Target, a phasin domain-containing protein from Paracoccaceae: MVKKTETKTGMAGVFAVPDDIGLGMVNKMLRPQMAMAQAIIDQHIETLEFLKTRFERDREMLGVLSQTVDPVQAATLWSEFWQRSASDYAMESAKLSTSLQHVTEQAIKSATEESEAIAQAMTGKS

Starting binder, a 63-residue minibinder: SPEERRRRFFGRLAGQLIVGHATLYSGMILDVFGADNEDAREYARRTVESAVETARRVIRAAD

In silico complex, binder last:
Amino acid sequence: MVKKTETKTGMAGVFAVPDDIGLGMVNKMLRPQMAMAQAIIDQHIETLEFLKTRFERDREMLGVLSQTVDPVQAATLWSEFWQRSASDYAMESAKLSTSLQHVTEQAIKSATEESEAIAQAMTGKS
Amino acid sequence: SPEERRRRFFGRLAGQLIVGHATLYSGMILDVFGADNEDAREYARRTVESAVETARRVIRAAD
């Protein structure tokens, strides 16, 4: 099978268009959009991991309270739980807002720089 | 009875936990997407309403 890899080869090779060149051009044209999509997906993963952790803490808190007989200790645990919960949500909100802003800014910057680089290469700048 | 009082107390705590968590989550959604975003506001409202309804069922089941 000389060729099916060589199917780009032999007699067929004379008539074949290299597919990797076409894919490379498409990837270059889509790279800013793909980077933006990957960053958005990563933010969703971060949010889901955060929510999973918060639900685990909720379940743990219910378990702790069901085994706590001292009302002073129960009140202290409850207060600390809500203080930590509110802090965690505030911190996560700030992270997500900042990350979305930075991702958007970096995607725009990267797309602009890539467009300029491509334009310079296409003009044969010397 | 002491057992009934403990069961009702735990049911109320679980209900408060459900609503409290939904409130914090809805606040995060509004912070991230903006309080003037109509879809985010509606999602946040429905999320809290659903949590309140669930909490009422949990509290009644503990009675």

The site is a largely helical surface. The binder's first helix runs from target L62, L65 and S66, past the aromatic W78, F81, W82 and Y89, to S93 and L96, with the acidic D58 beside its middle. Every structure and binding effect here comes from computational prediction rather than a laboratory test.

Binder G15 has no steady target contact, while Q16 rests against target W78. How is binding affected by G15A/Q16G?

Prediction: Positively, and both substitutions are kept. A15 makes no steady contact, and G16 only grazes target W78 and W82. Alanine may steady the helix, or losing glutamine may ease crowding; the contacts don't settle it.

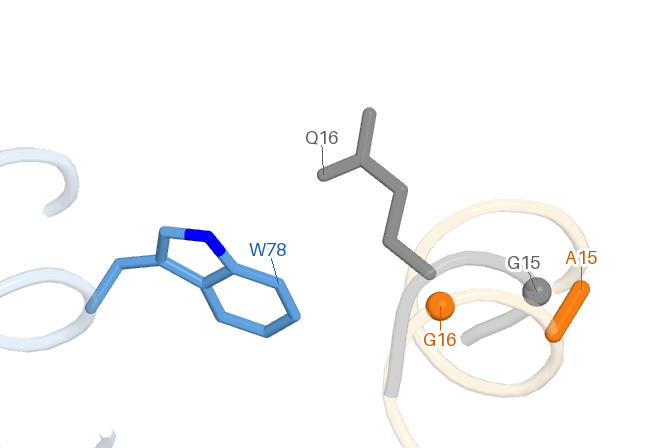
G15A/Q16G near W78, with old side chains gray, new ones orange and target residues blue. Dashes in these pictures mark polar contacts in a single prediction; the text goes by what most predictions agree on, which may be fewer bonds.

Binder L17 nestles among target L62, W78, F81 and W82. What is the expected outcome of L17Y relative to the running best?

Prediction: Likely much impaired, with no reliable placement on the target. This mostly greasy pocket probably suits leucine better than a bulky ring carrying a hydroxyl.

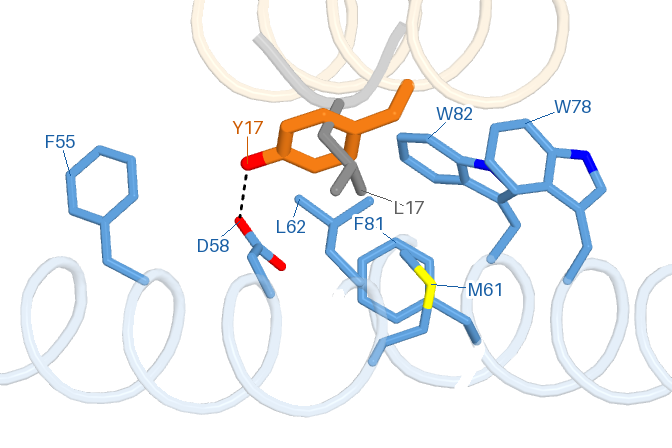
L17Y among target L62, W78, F81 and W82.

Binder L13 touches target L65 and W78, and V32 touches target S93 and L96. Is L13M/V32Y worth pursuing for binding?

Prediction: No, it binds far worse, and its position is uncertain. Either substitution could disturb a close hydrophobic fit.

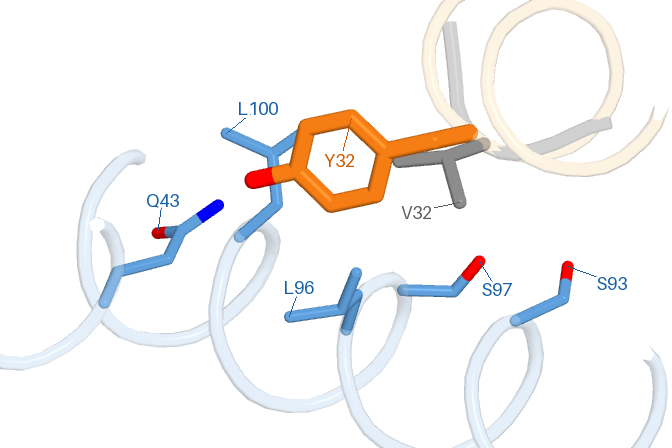
V32Y near target S93 and L96, overlaid on the earlier pose.

Binder R6 hydrogen-bonds to the backbone of target S66, and L24 sits against target W82, S85, A86 and Y89. After R6E/L24Y, does the binder hold on more or less avidly?

Prediction: Much less avidly, it seems, with no dependable pose. Glutamate cannot donate arginine's hydrogen bond, and tyrosine may not fit leucine's space.

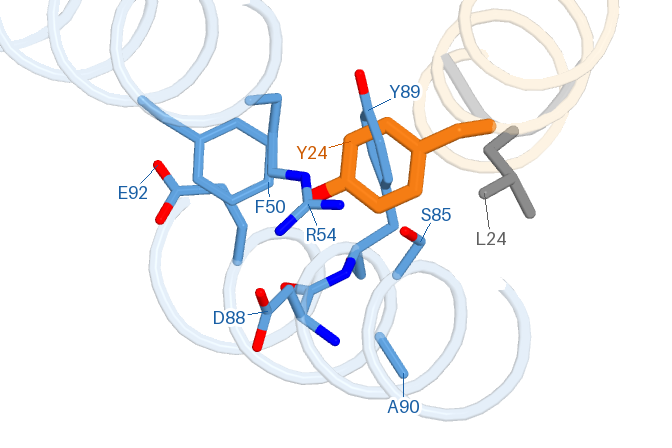
L24Y near target S85 and Y89, overlaid on the earlier pose.

Binder F10 leans on target S66, while E38, in the second helix, has no steady target contact. What does F10M/E38D do to binding?

Prediction: It helps, and this mutant becomes the running best. M10 reaches target L65 as well as S66, while D38 stays off the interface. Flexible methionine may follow this surface better than a ring, though its effect is not isolated.

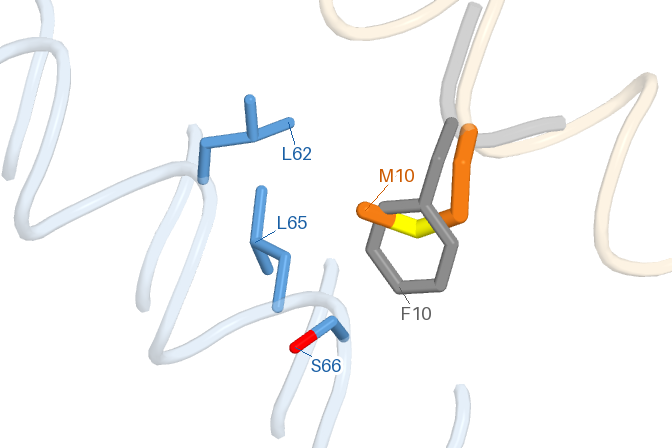
F10M beside target L62, L65 and S66.

Binder A14 brushes target L62, and L24 lies against target W82, S85, A86 and Y89. How should A14P/L24F compare with the running best?

Prediction: Likely far weaker, without a credible docking position. Proline may kink the binding helix, so this says little about phenylalanine alone.

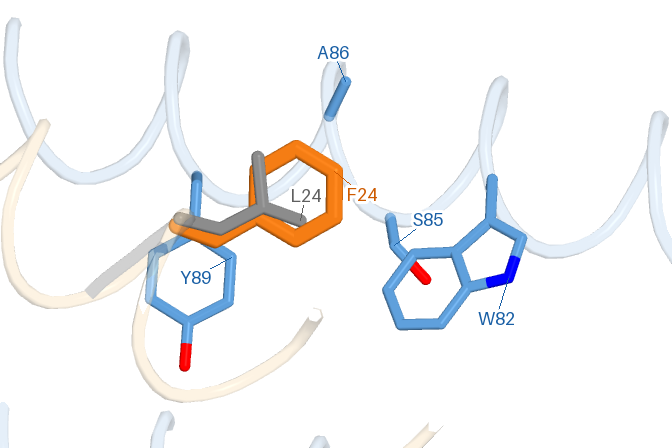
L24F near target W82 and Y89, overlaid on the earlier pose.

Binder H21 touches target R54 and F55 and hydrogen-bonds to target D58 and Y89. Binder Y25 meets target L51 and Y89. Is H21F/Y25W a mutant to pursue?

Prediction: No, binding is much poorer and the arrangement unresolved. Phenylalanine cannot make histidine's hydrogen bonds, and tryptophan may add crowding.

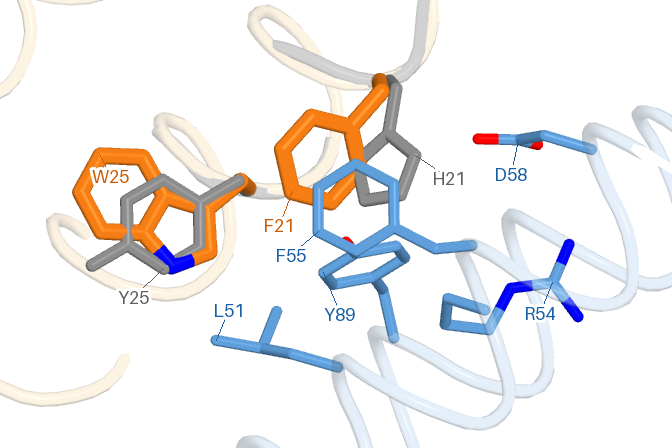
H21F/Y25W near target L51, D58 and Y89, overlaid on the earlier pose.

Binder D31 skims target S93 and S97, and V32 contacts target S93 and L96. Does D31L/V32W tighten or loosen the grip?

Prediction: It appears to loosen it greatly, leaving no trustworthy pose. Leucine offers the serines no polar partner, and tryptophan may be too large here.

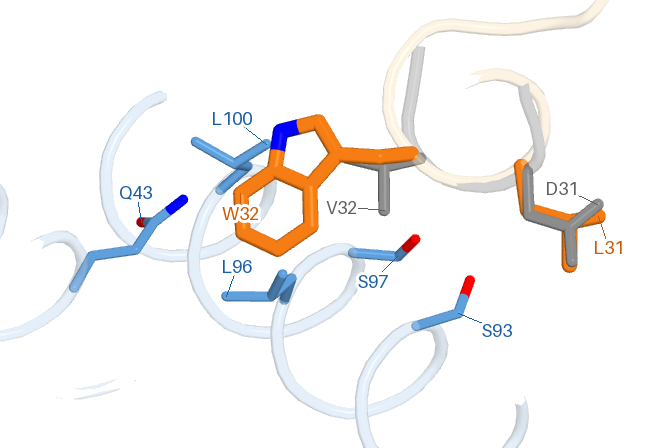
D31L/V32W near target S93, L96 and S97, overlaid on the earlier pose.

Binder L17 and L24 both touch target W82, with L17 also against target F81 and L24 against target Y89. How does binding respond to L17Y/L24M?

Prediction: Very negatively, and the binder cannot be placed with confidence. L17Y alone had a similar effect, so methionine at 24 cannot be judged.

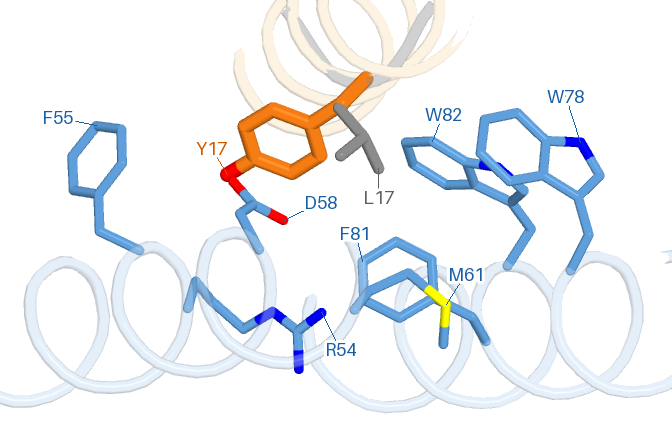
L17Y near target W78, F81 and W82, overlaid on the earlier pose.

Binder L24 covers target W82, S85, A86 and Y89, and V32 covers target S93 and L96. What should we expect of L24A/V32A?

Prediction: Likely a severe loss, with no settled pose. Alanine suits helices, so the probable cost is the hydrophobic surface removed.

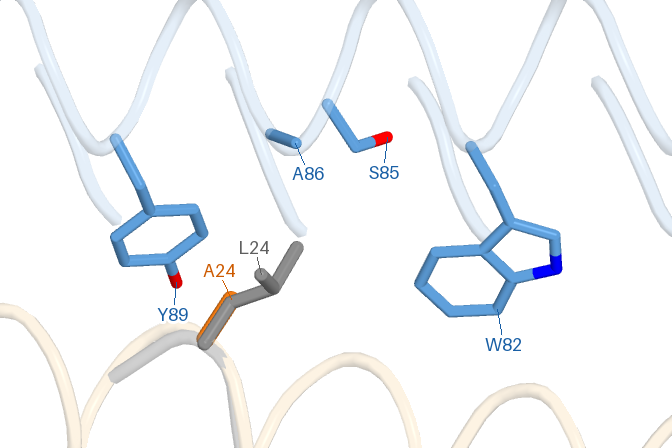
L24A near target W82 and Y89, overlaid on the earlier pose.

Binder H21 hydrogen-bonds to target D58 and Y89, while V32 lies by target S93 and L96. Does H21Y/V32Y merit pursuing?

Prediction: No, it binds much more weakly, and no clear placement emerges. Tyrosine can hydrogen-bond, but its longer reach may miss histidine's partners. V32Y, seen earlier in another weakened mutant, could equally be responsible.

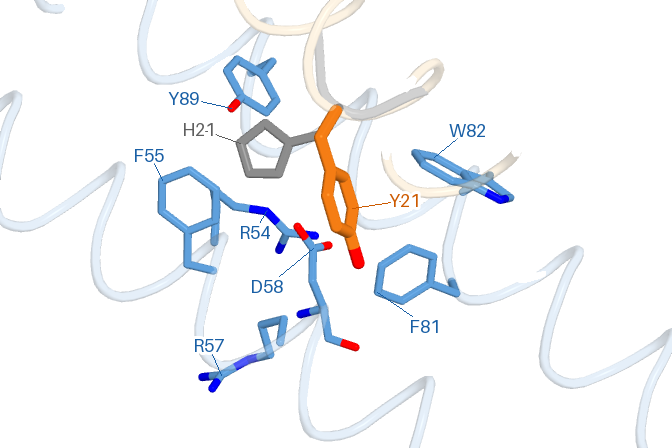
H21Y near target D58 and Y89, overlaid on the earlier pose.

Binder F33 makes only glancing contact with target L100. After F33Y, is the target bound more or less avidly?

Prediction: More avidly, it seems, and Y33 is carried forward. It settles against target L100, while binder R6 gains packing with target S66 and binder A14 with target L62. The added hydroxyl may suit the interface's edge and help seat the whole helix.

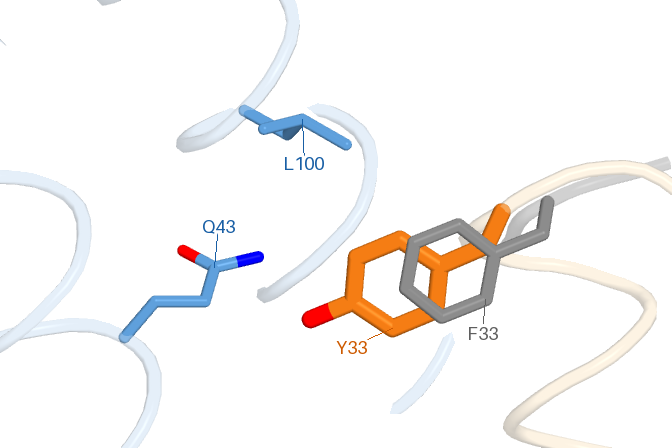
F33Y with target Q43 and L100.

Binder G20 just reaches target W82, which L24 touches along with target S85, A86 and Y89. How is binding affected by G20A/L24K?

Prediction: Very negatively, with the pose left in doubt. Lysine brings charge into a largely nonpolar patch, and even alanine's methyl group may crowd target W82.

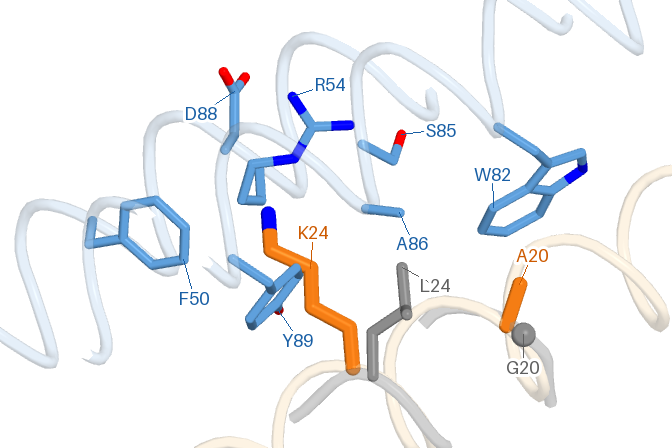
G20A/L24K near target W82 and Y89, overlaid on the earlier pose.

Binder M10 now contacts target L62 and S66, while N37, in a loop, has no steady target contact. Where should M10F/N37D stand against the running best?

Prediction: Likely impaired. F10 keeps target S66 but loses L62, binder R6 loses its packing with target S66, and D37 stays off the interface. This fits a preference for methionine, though the loop substitution may contribute.

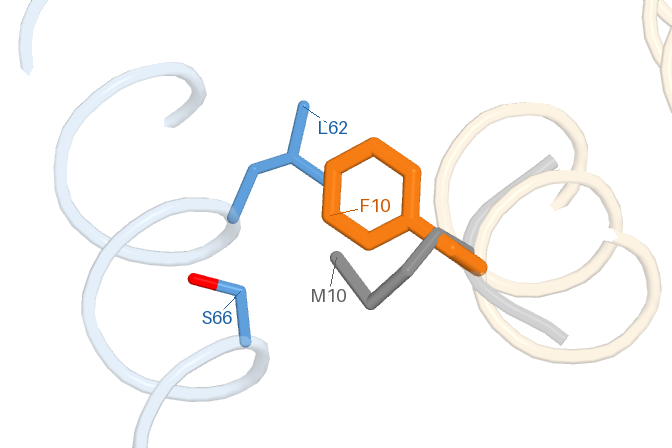
M10F beside target L62 and S66.

Binder M10 rests on target L62 and S66, and Y33 on target L100. Is M10F/Y33I worth taking further?

Prediction: No, it binds far worse. F10 touches target L65 and S66, but I33 has no steady contact. Binder H21 gains packing with target D58, F81 and W82 while losing target F55 and its hydrogen bond to target Y89. Shorter isoleucine may fail to reach target L100, letting the helix shift.

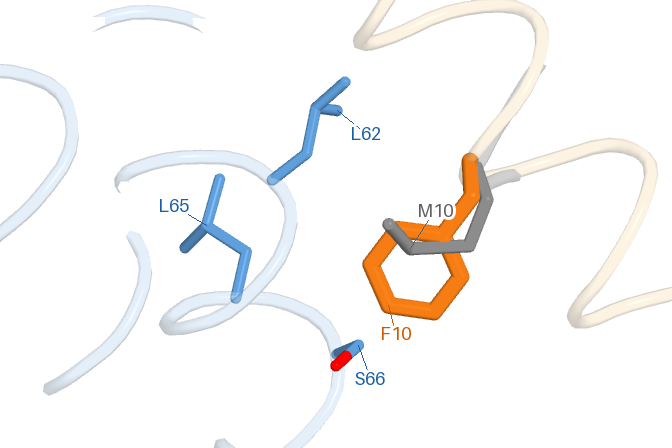
M10F beside target L62, L65 and S66.

Binder L13 adjoins target L65 and W78, and L24 adjoins target W82, S85, A86 and Y89. Does L13F/L24P make binding more or less avid?

Prediction: Far less avid, apparently, with no convincing pose. Proline probably disrupts the helix at the center of the interface, obscuring any effect of F13.

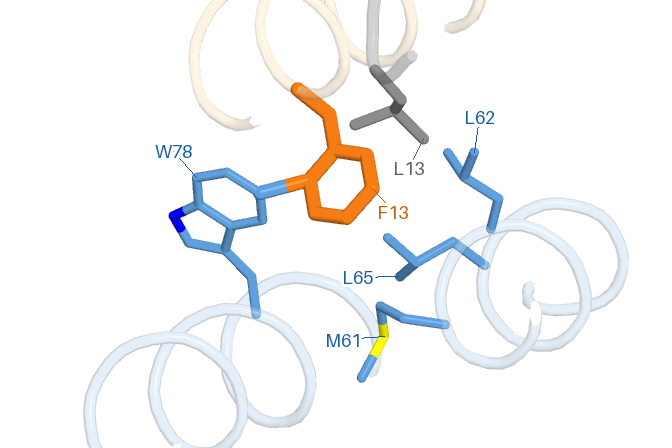
L13F near target L62, L65 and W78.

Binder R6 hydrogen-bonds to the backbone of target L65 and S66, and L17 touches target D58, L62, W78, F81 and W82. How does R6N/L17F affect binding?

Prediction: Very negatively. N6 has no steady contact, whereas F17 keeps leucine's partners and adds target M61. Target L62 gains binder L13 but loses binder A14. Asparagine is probably too short to reach the backbone, and the ring's extra contact need not mean a better fit.

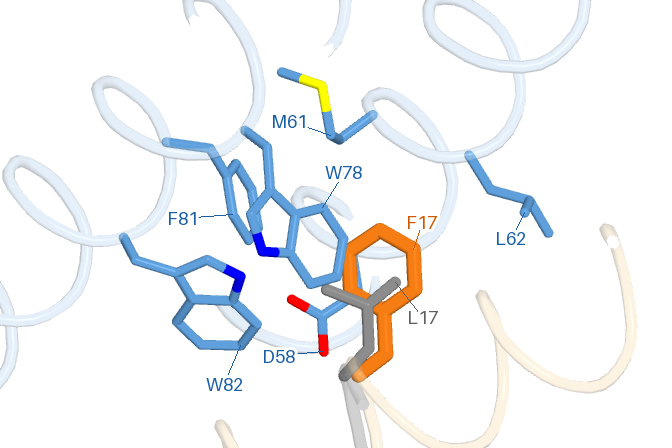
L17F among target M61, L62, W78, F81 and W82.

Binder L17 fills the pocket by target W78, F81 and W82, and H21 hydrogen-bonds to target D58 and Y89. What is the expected outcome of L17F/H21N?

Prediction: Likely much weaker than the running best, with no secure placement. The ring may crowd the pocket, and asparagine may not bridge histidine's partners.

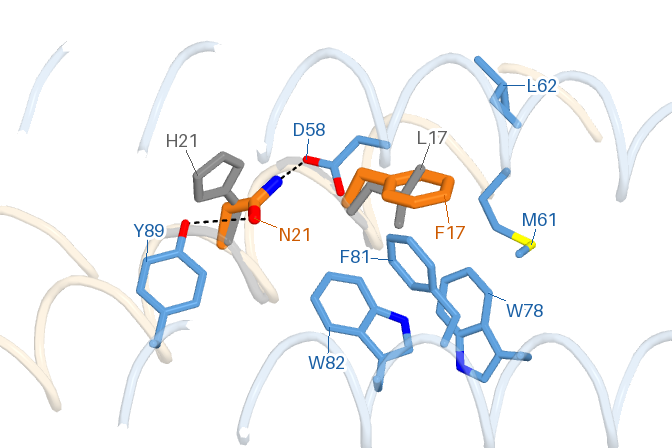
L17F/H21N near target D58, W82 and Y89.

The best design overall carries F10M/G15A/Q16G/F33Y/E38D. It is predicted to bind far better than the start, with a confidently modelled interface.

Final binder: SPEERRRRFMGRLAAGLIVGHATLYSGMILDVYGADNDDAREYARRTVESAVETARRVIRAAD

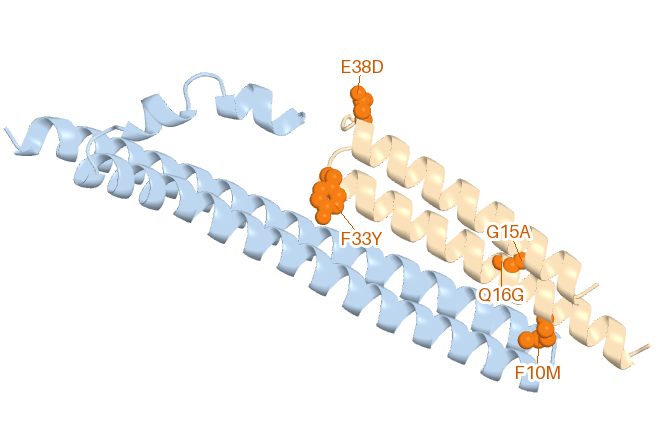
The final complex, with the target pale blue, the binder pale orange and side chains that differ from the start as orange spheres.

The predictions favor an unbroken helix with medium-sized hydrophobic side chains along its core: binder L13 against target L65 and W78, L17 in the aromatic pocket, L24 and M28 against target Y89, and V32 against target L96. Binder Y25 adds a ring beside target L51 and Y89. Polar anchors complete the fit, with binder R6 reaching the backbone of target L65 and S66, H21 bridging target D58 and Y89, and D31 meeting target S93. Toward the ends, the predictions favor flexible methionine at binder position 10 and tyrosine at 33.

They argue against tyrosine at binder position 17 and, less firmly because the substitutions came in pairs, against rings at 24 or 32, replacing R6 or H21, trimming the core to alanine, and placing lysine or proline within it.